# Fitting a nanobody to an Acinetobacter DUF4274 protein

Let's begin with a tryptophan. It sits in a loop of our target, a DUF4274 domain-containing protein from Acinetobacter, beside a hydrophobic patch formed by helices. Every structure and binding effect we discuss is computed, not measured.

Here is the target: MKKISNAVFTDLIDQIWLNFLQQATPEDIYQSVISSNWDGNQYLLNWILNHAEVDQAVILAIYWMSGIRYLKQYKNREEVLEKASWSIESYDYLQQLEQKYLNGFWKNQNFAYDPSHDHDEYNWVTEYAEIEIQQEIPEKMLQVLEGKHLTRSSKFEDGLPEPFLSQVWALFDEYEIEDELG

And here is our starting nanobody: QVQLQESGGGLVQAGGSLRLSCTTSGLYFSNYLLSWFRQAPGEEREFVGAIGTSSDRTDYADSVKGRFTISRDNAKNTFYLQMNSLKTEDTAVYYCAARSAYFSHSKRSRIYWGQGTQVTVSS

This is the structural model for those sequences.
């Protein structure tokens, strides 16, 4: 196996994501999101945050699949840092996602989405319902979106379809990641 | 193709120490919450502790606080459970786990499990 720095390996992974996203249909983006391993798919998340053409259903799917009510139990960013510090990056992302959604950054709305009955017939709204929230969930984020109903595709795994999925695993097979100091 | 492999289990006297290792492959190691669970015969699997992307982000079950320490070595794709002051009630199969839980707090977050390693603490 060849040795590689974490930074260079990340760049190789990010290039595969970019290649996928350059050809992805709106449906492909939805499928990528719902099959995603979120912590491994930061390129996708950042790409969506900056691409106004992404469907609103995709945004709501990210928001609710994050377990958002868990983060709403904290009063502000400082309390997150104090009590749930490993969540600070997701907190900042989701705050920005929420604000951009409320401000109308994403204008396309072609797919159906219901946070209480999603594509897997799951109710995200009941997750953490027992927790007393300190920040409200805006009413617009609870909206049921009408449109084309999409079902989970078996062609996506960890956010990617072939050939991109195999390209990612080929990098893991070829390289041994080492610390920048080691 | 995510794989986790525990090692370092065995028989130890009460009051003794043991160090478990978990070697990972097929993960972008720095992006996962890494954790230890244990299961005694006839009991449900129980959380032992977790370590985040940096060593100062740790959490432990009350039953092991002050006795157990989790650490990680990103260069070796390995994380560890140092168990000190062992008690007979620590006897269990110990599992390492990786979950994508930094971004998603969903109760449905995907968890990758190791095969388990037996720890037996005799009096």
């Amino acid at each position: 196996m060849k040795k590689i720095s974490n930074a260079v390996f990340t760049d190789l992974i990010d290039q595969i994501w970019l290649n996928f996203l350059q050809q992805a249909t709106p449906e492909d983006i939805y499928q990528s999101v719902i099959s995603s391993n979120w912590d491994g798919n930061q390129y996708l998340l950042n790409w969506i945050l900056n691409h106004a053409e992404v469907d609103q259903a995709v945004i709501l799917a990210i928001y609710w699949m994050s377990g958002i009510r868990y983060l709403k139990q904290y009063k502000n960013r400082e309390e997150v840092l104090e009590k749930a510090s490993w969540s600070i990056e997701s907190y900042d992302y989701l705050q920005q996602l929420e604000q951009k959604y409320l401000n109308g950054f994403w204008k396309n709305q072609n797919f159906a989405y219901d946070p209480s009955h999603d594509h897997d017939e799951y109710n995200w709204v009941t997750e953490y319902a027992e927790i007393e929230i300190q920040q409200e969930i805006p009413e617009k984020m609870l909206q049921v979106l009408e449109g084309k109903h999409l079902t989970r595709s078996s062609k996506f795994e960890d956010g990617l379809p072939e050939p991109f999925l195999s390209q990612v695993w080929a990098l893991f097979d070829e390289y041994e990641i080492e610390d920048e100091l080691g | 193709q995510v794989q986790l492999q525990e090692s370092g289990g065995g028989l130890v006297q009460a009051g003794g120490s043991l160090r478990l290792s978990c070697t990972t492959s097929g993960l972008y190691f720095s992006n996962y919450l890494l954790s230890w669970f244990r299961q005694a015969p006839g009991e449900e699997r129980e959380f032992v502790g977790a370590i985040g992307t940096s060593s100062d982000r740790t959490d432990y079950a009350d039953s092991v606080k002050g006795r157990f320490t989790i650490s990680r070595d990103n260069a070796k794709n390995t994380f560890y459970l140092q168990m000190n002051s062992l008690k007979t009630e620590d006897t269990a199969v110990y599992y390492c786990a990786a979950r994508s839980a930094y971004f998603s707090h969903s109760k449905r977050s995907r968890i990758y499990w190791g095969q388990g390693t037996q720890v037996t603490v005799s009096s």

Numbering runs sequentially along each chain, with no antibody scheme. That tryptophan is target Trp38, and Phe103, in the binder's third binding loop, CDR3, rests against it. Each design mutates the running best. Throughout, mutated residues are the binder's, and the partners they touch are the target's.

## Design 1

We start in CDR3 with Tyr102→Asn and Arg108→Val. The tyrosine's backbone hydrogen-bonds to target Ser90, and the arginine lies against Tyr122 and Trp124. According to the prediction, this variant binds worse than the running best, our starting nanobody. It has no reliable pose, so we can only suspect that the smaller side chains give up useful surface.

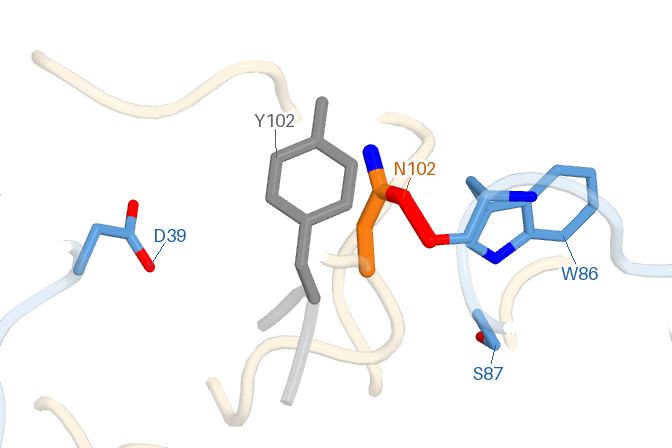
Tyr102→Asn, with the old side chain gray, the new one orange, and target Asp39, Trp86 and Ser87 blue. Dashes in these pictures mark polar contacts in a single prediction; the text counts only contacts that most of the models share.

## Design 2

Now take Gly26→Pro, Ser104→Tyr and Arg108→Ala. Gly26, in CDR1, grazes target Trp169 and Phe172. Ser104, in CDR3, touches Trp38 and hydrogen-bonds to the Met65 backbone, while Arg108 meets Tyr122 and Trp124. Computed scoring places the variant below the running best. Its placement is uncertain, though tyrosine may be too large for the serine's spot.

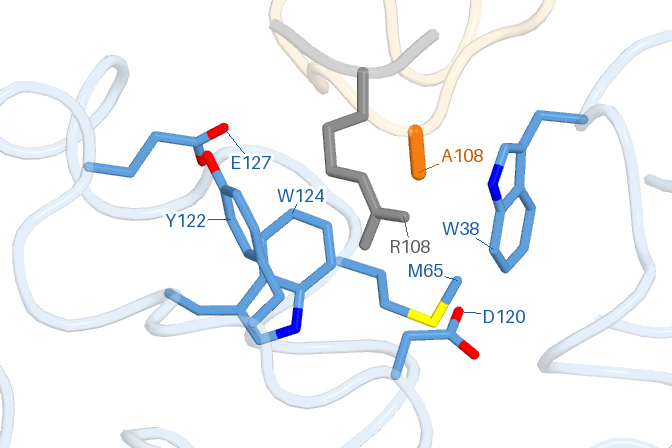
Arg108→Ala, with target Asp120, Tyr122 and Trp124.

## Design 3

Here we have Gly26→Tyr, Ser100→Gly and Ser104→Lys. Gly26 skims target Trp169 and Phe172; in CDR3, Ser100 touches Asp39, and Ser104 meets Trp38 and Met65. The predicted call: worse. We get no trustworthy contacts. Crowding at 104 is again plausible, but the other mutations could contribute.

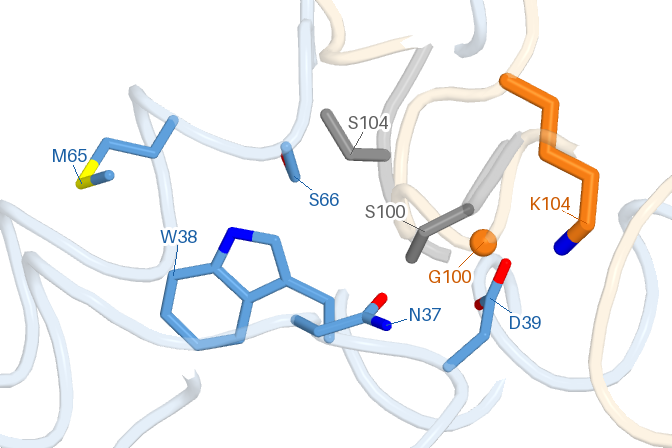
Ser104→Lys and Ser100→Gly laid onto the earlier pose, with target Trp38, Asp39 and Met65.

## Design 4

Consider Tyr28→Thr, Asn31→Arg and His105→Ser. In CDR1, Tyr28 leans on target Phe9 and hydrogen-bonds to Thr10, while Asn31 brushes Gly40 and Gln42. His105, in CDR3, contacts Tyr70 and Leu71 and hydrogen-bonds with Ser66, Ser87 and Tyr128. The prediction has this variant binding worse than the running best. No clear pose emerges, perhaps because two well-connected rings disappear together.

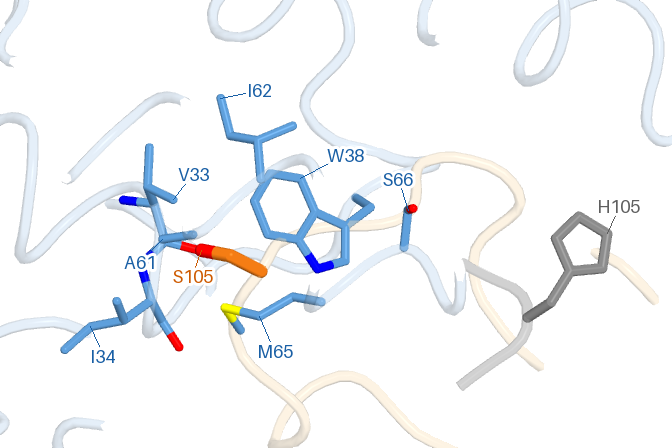
His105→Ser laid onto the earlier pose, with target Trp38, Met65 and Ser66.

## Design 5

Next come Tyr28→Ser, Tyr102→Gln and Ser104→Tyr. Tyr28 engages target Phe9 and Thr10, Tyr102 reaches Ser90, and Ser104 sits by Trp38 and Met65. Scoring of the modelled complex puts it below the running best. The geometry is unresolved. Each larger residue at 104 has now accompanied a loss, though never as a lone mutation.

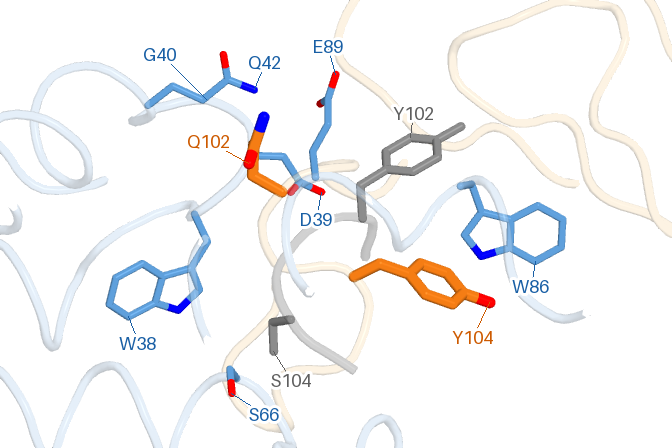
Tyr102→Gln and Ser104→Tyr laid onto the earlier pose, with target Trp38, Gln42 and Trp86.

## Design 6

This design combines Tyr28→Leu, Tyr102→Leu and Ser106→Arg. The first tyrosine contacts target Phe9 and Thr10, the second Ser90, and CDR3's Ser106 hydrogen-bonds to Glu127. The computed call: worse. You might expect arginine to pair with that glutamate, but we have no dependable pose to show it. It may simply lack room.

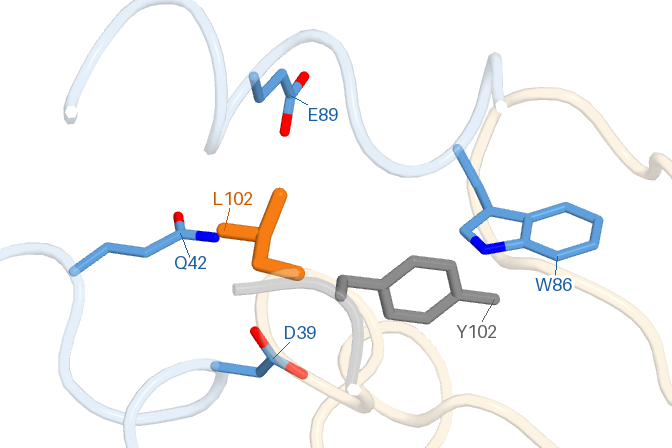
Tyr102→Leu laid onto the earlier pose, with target Asp39, Gln42 and Trp86.

## Design 7

Now try Gly26→Val, Ser100→Leu and Ser106→Asn. The glycine lightly touches target Trp169 and Phe172, and the serines contact Asp39 and Glu127, respectively. According to the prediction, the variant binds worse than the running best. Its contacts are unclear, though leucine seems a poor neighbor for the charged Asp39.

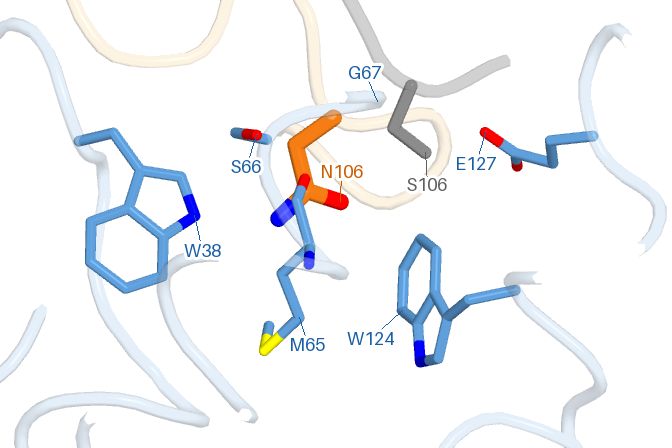
Ser106→Asn laid onto the earlier pose, with target Trp38, Met65 and Glu127.

## Design 8

We pair Gly52→Asp, in CDR2, with Tyr102→Leu. The glycine has no steady partner, and the tyrosine's backbone bonds to target Ser90. Computed scoring places this variant far above the running best, so we carry both mutations forward.

Asp52 now rests against target Trp86, and Leu102 tucks against Trp38, Gln42 and Leu45. The nanobody shifts: CDR1 gains contacts with target Asn6, Phe172 and Glu180, while binder Lys107 loses its salt bridge to Glu130. Leucine plausibly suits this largely hydrophobic corner, but it also appears in design 6, so its company matters.

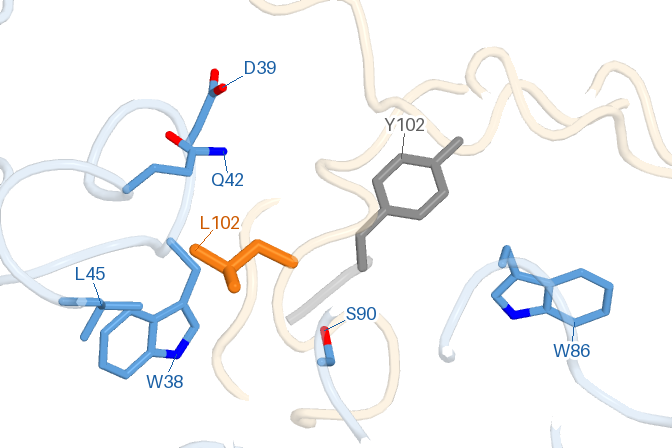
Tyr102→Leu, with target Trp38, Gln42 and Leu45.

## Design 9

Within CDR3, take Ser100→Asn, Lys107→Pro and Arg110→Lys. Ser100 touches target Asp39 and bonds to the Trp38 backbone. Lys107 lies along Glu127 and Tyr128, and Arg110 touches Asn37 and forms a salt bridge with Asp158. The predicted call: better, and all three stay.

Asn100 hydrogen-bonds to target Asp39 and Gln42, Pro107 sits against Trp124 and Glu127, and Lys110 pairs backbones with Asn37. Binder residues 24, 25 and 27 pick up Glu180, although hydrogen bonds from Ala101 to target Ser90 and His105 to target Ser87 go. The amide may suit its polar neighbors, and proline may steady the loop, but we cannot divide the credit.

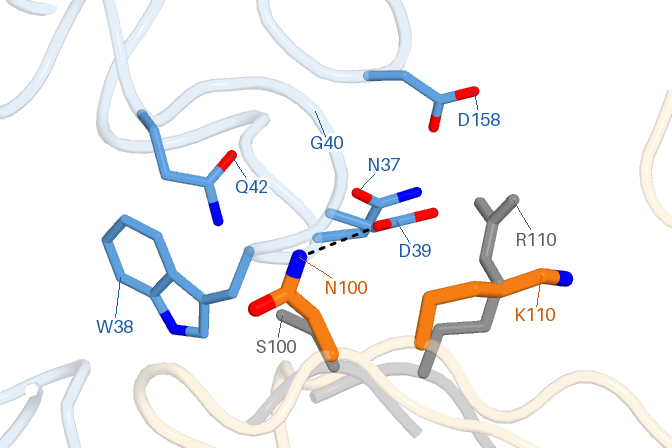
Ser100→Asn and Arg110→Lys, with target Asn37, Asp39, Gln42 and Asp158.

## Design 10

Next are Asp52→Gln and Ser106→His. Asp52 touches target Trp86, while Ser106 now sits against Ser66 and hydrogen-bonds to Trp38 and the Met65 backbone. The prediction has this variant binding far worse than the running best. Without a credible pose, we can only infer that histidine may overfill the serine's niche, or that glutamine fits poorly beside Trp86.

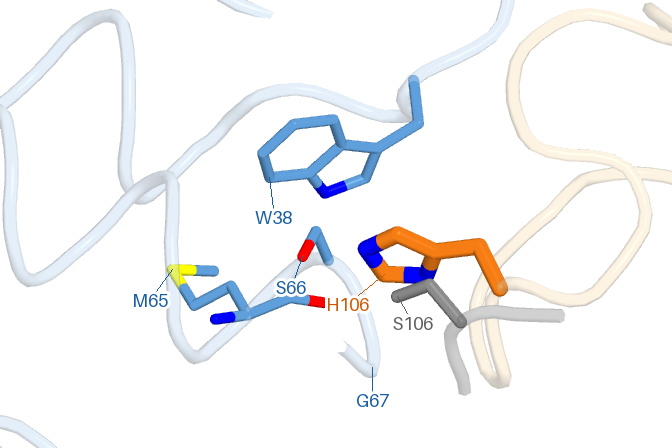
Ser106→His, with target Trp38, Met65 and Ser66.

## Design 11

Asp52→Gly and Pro107→Lys restore two starting residues. The aspartate contacts target Trp86, and the proline Trp124 and Glu127. Scoring of the modelled complex puts it far below the running best.

Gly52 loses hold of target Trp86, while Lys107 regains Tyr128 and its Glu130 salt bridge. The pose shifts, some early CDR3 contacts return, and binder residues 24 to 26 lose their hydrogen bonds to Glu180. So a recovered salt bridge apparently counts for less than how the whole nanobody sits.

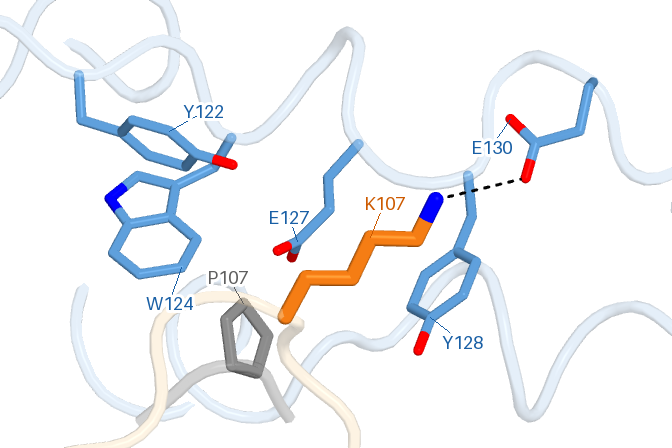
Pro107→Lys, with target Trp124, Glu127, Tyr128 and Glu130.

## Design 12

Consider Ser106→Phe, Arg108→Lys and Tyr112→Arg, all in CDR3. Ser106 meets target Trp38, Met65 and Ser66. Arg108 forms a salt bridge with Asp120 and touches Trp124, close to the like-charged Arg152, and Tyr112 hydrogen-bonds to Asp39. The computed call: far worse. The new contacts are uncertain, but phenylalanine cannot replace serine's hydrogen bonds and probably crowds its neighbors.

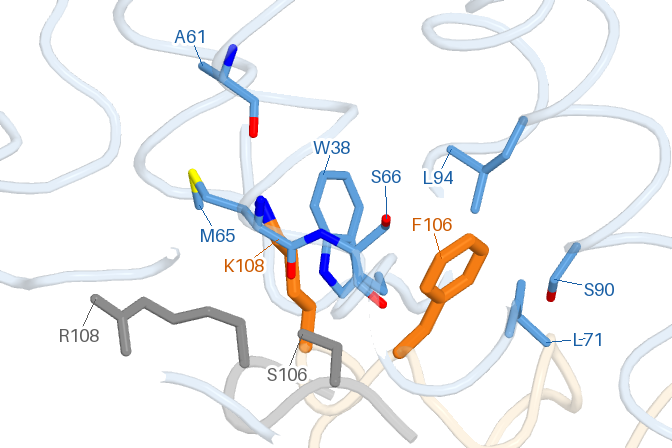
Arg108→Lys and Ser106→Phe laid onto the earlier pose, with target Trp38, Met65 and Ser66.

## Design 13

Now we have Asn100→Ser, Leu102→Tyr and His105→Gly. Asn100 bonds to target Asp39 and Gln42, and Leu102 touches Gln42 and Ser90. His105 nestles among Ser66, Gly67, Tyr70, Leu71 and Tyr128. According to the prediction, this variant binds far worse than the running best. It finds no settled position. Removing the histidine ring may hurt, as may undoing two retained mutations.

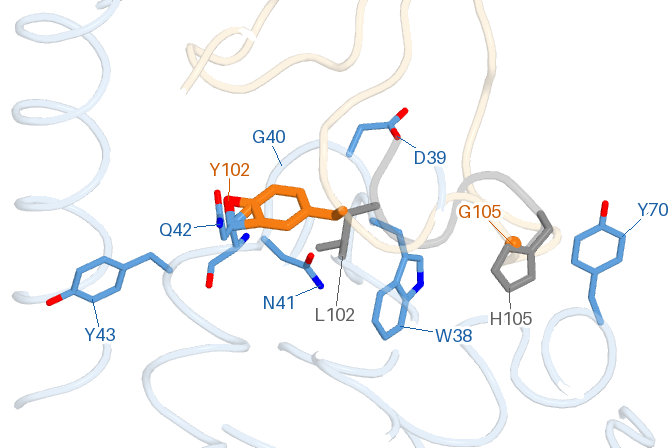
Leu102→Tyr and His105→Gly, with target Trp38, Gln42 and Tyr70.

## Design 14

Take Gly26→Asn, Phe103→Val and His105→Ile. Gly26's backbone bonds to target Glu180. Phe103 lies among Trp38, Leu45, Ile62, Tyr93 and Leu94, and His105 touches Tyr70 and bonds to the Ser66 and Gly67 backbones. Computed scoring places the variant far below the running best. We lack a reliable structure, but valine probably underfills the hydrophobic pocket, and isoleucine's side chain cannot hydrogen-bond.

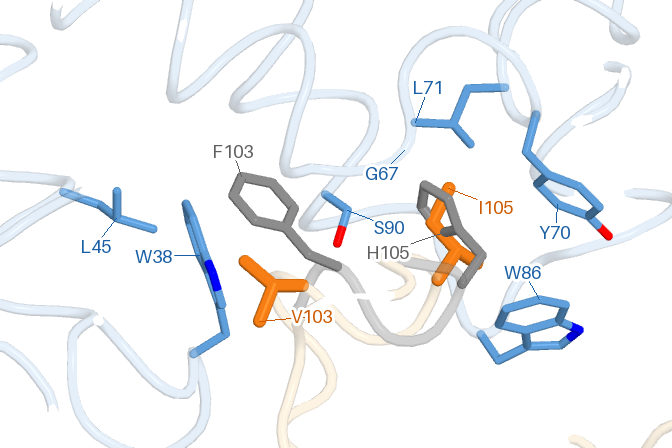
His105→Ile and Phe103→Val, with target Trp38, Leu45 and Tyr70.

## Design 15

Here come Arg57→Ser, Asn100→Leu and Ser106→Gln. Arg57, in CDR2, hydrogen-bonds to the target's Glu82 backbone, Asn100 to Asp39 and Gln42, and Ser106 to Trp38 and Met65. The predicted call: far worse. No convincing pose explains it, though leucine lacks asparagine's polar tip, and glutamine may be too long at 106.

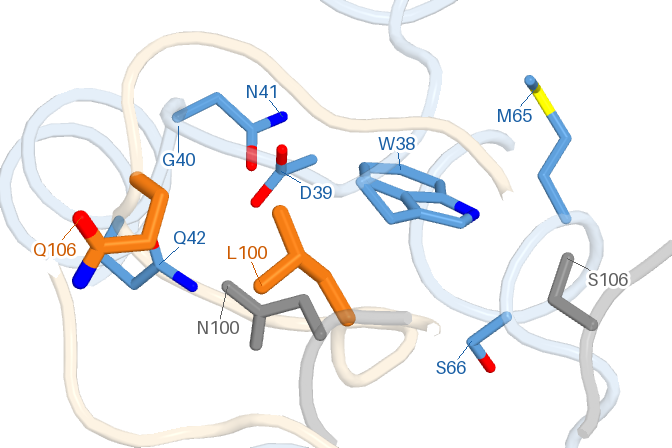
Ser106→Gln and Asn100→Leu laid onto the earlier pose, with target Trp38, Asp39, Gln42 and Met65.

## Design 16

Now consider Phe29→Gly, Arg57→Asp and Ser109→Asn, one in each binding loop. Phe29 rests on target Gly40 and Gln42, Arg57 bonds to the Glu82 backbone, and Ser109 grazes Asn37 and Trp38. The prediction has this variant binding better than the running best, and we keep all three.

Gly29's backbone hydrogen-bonds to target Asn6 and Thr10, Asp57 bonds to Ser85, and Asn109 remains peripheral. Binder Tyr28 gives up Asn6 and Ile177, and Asn100 loses its bond to Gln42. Glycine may let CDR1 draw closer to the target's helix, though its effect isn't isolated.

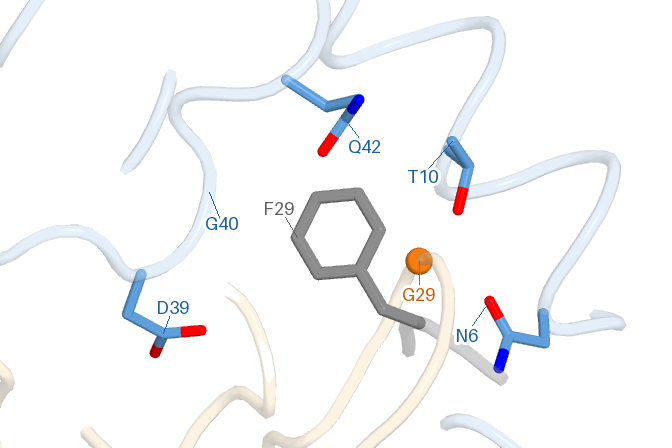
Phe29→Gly, with target Asn6, Thr10, Gly40 and Gln42.

## Design 17

We pair Tyr28→Thr with His105→Asn. The tyrosine lies across target Phe9, Thr10, Ile13 and Phe172, and the histidine against Tyr70 and Tyr128. Scoring of the modelled complex puts it far below the running best. The pose is doubtful; presumably these small polar side chains cannot cover the surfaces that the rings do.

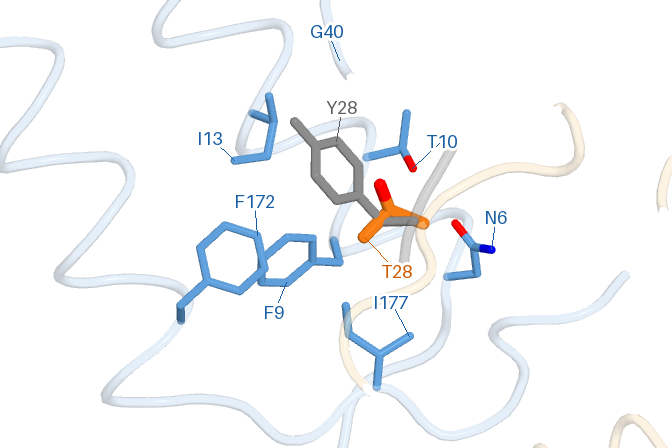
Tyr28→Thr laid onto the earlier pose, with target Phe9, Thr10, Ile13 and Phe172.

## What this target wants

Our overall best is design 16, predicted to bind far better than the start. It carries Phe29→Gly, Gly52→Asp, Arg57→Asp, Ser100→Asn, Tyr102→Leu, Lys107→Pro, Ser109→Asn and Arg110→Lys.

Here is its sequence: QVQLQESGGGLVQAGGSLRLSCTTSGLYGSNYLLSWFRQAPGEEREFVGAIDTSSDDTDYADSVKGRFTISRDNAKNTFYLQMNSLKTEDTAVYYCAARNALFSHSPRNKIYWGQGTQVTVSS

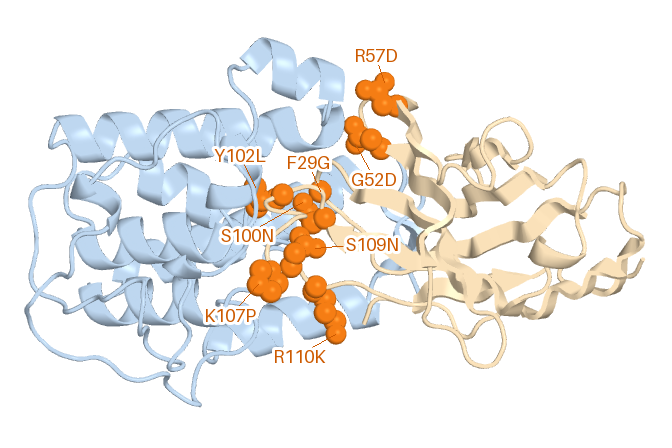
The whole final complex, with the target pale blue, the binder pale orange, and side chains that differ from the start as orange spheres.

So what should you take away? The mutations always come in groups, so each preference is an inference. At the center, the predictions favor an aromatic ring at binder 103, filling the pocket beside target Trp38, with leucine at 102 against Leu45. They favor histidine at 105 against target Tyr70 and Tyr128, and a small hydrogen-bonding serine at 106 for the Met65 backbone. Around that core, binder Asn100 and Tyr112 offer hydrogen bonds to target Asp39, while binder Pro107 and Arg108 cover Trp124, the arginine also pairing with Asp120.

Beyond CDR3, they favor aspartate at binder 52 beside target Trp86, tyrosine at 28 across Phe9, Ile13 and Phe172, and glycine at 29. Binder residues 24 to 27, with framework Arg72, Asn74 and Asn77, hold the target's tail around Glu180 and Leu181, largely through hydrogen bonds involving backbone.

And the predictions suggest what to avoid: larger side chains at binder 26, 104 or 106, a hydrophobic residue at 100, and giving up the rings at 28, 103 or 105.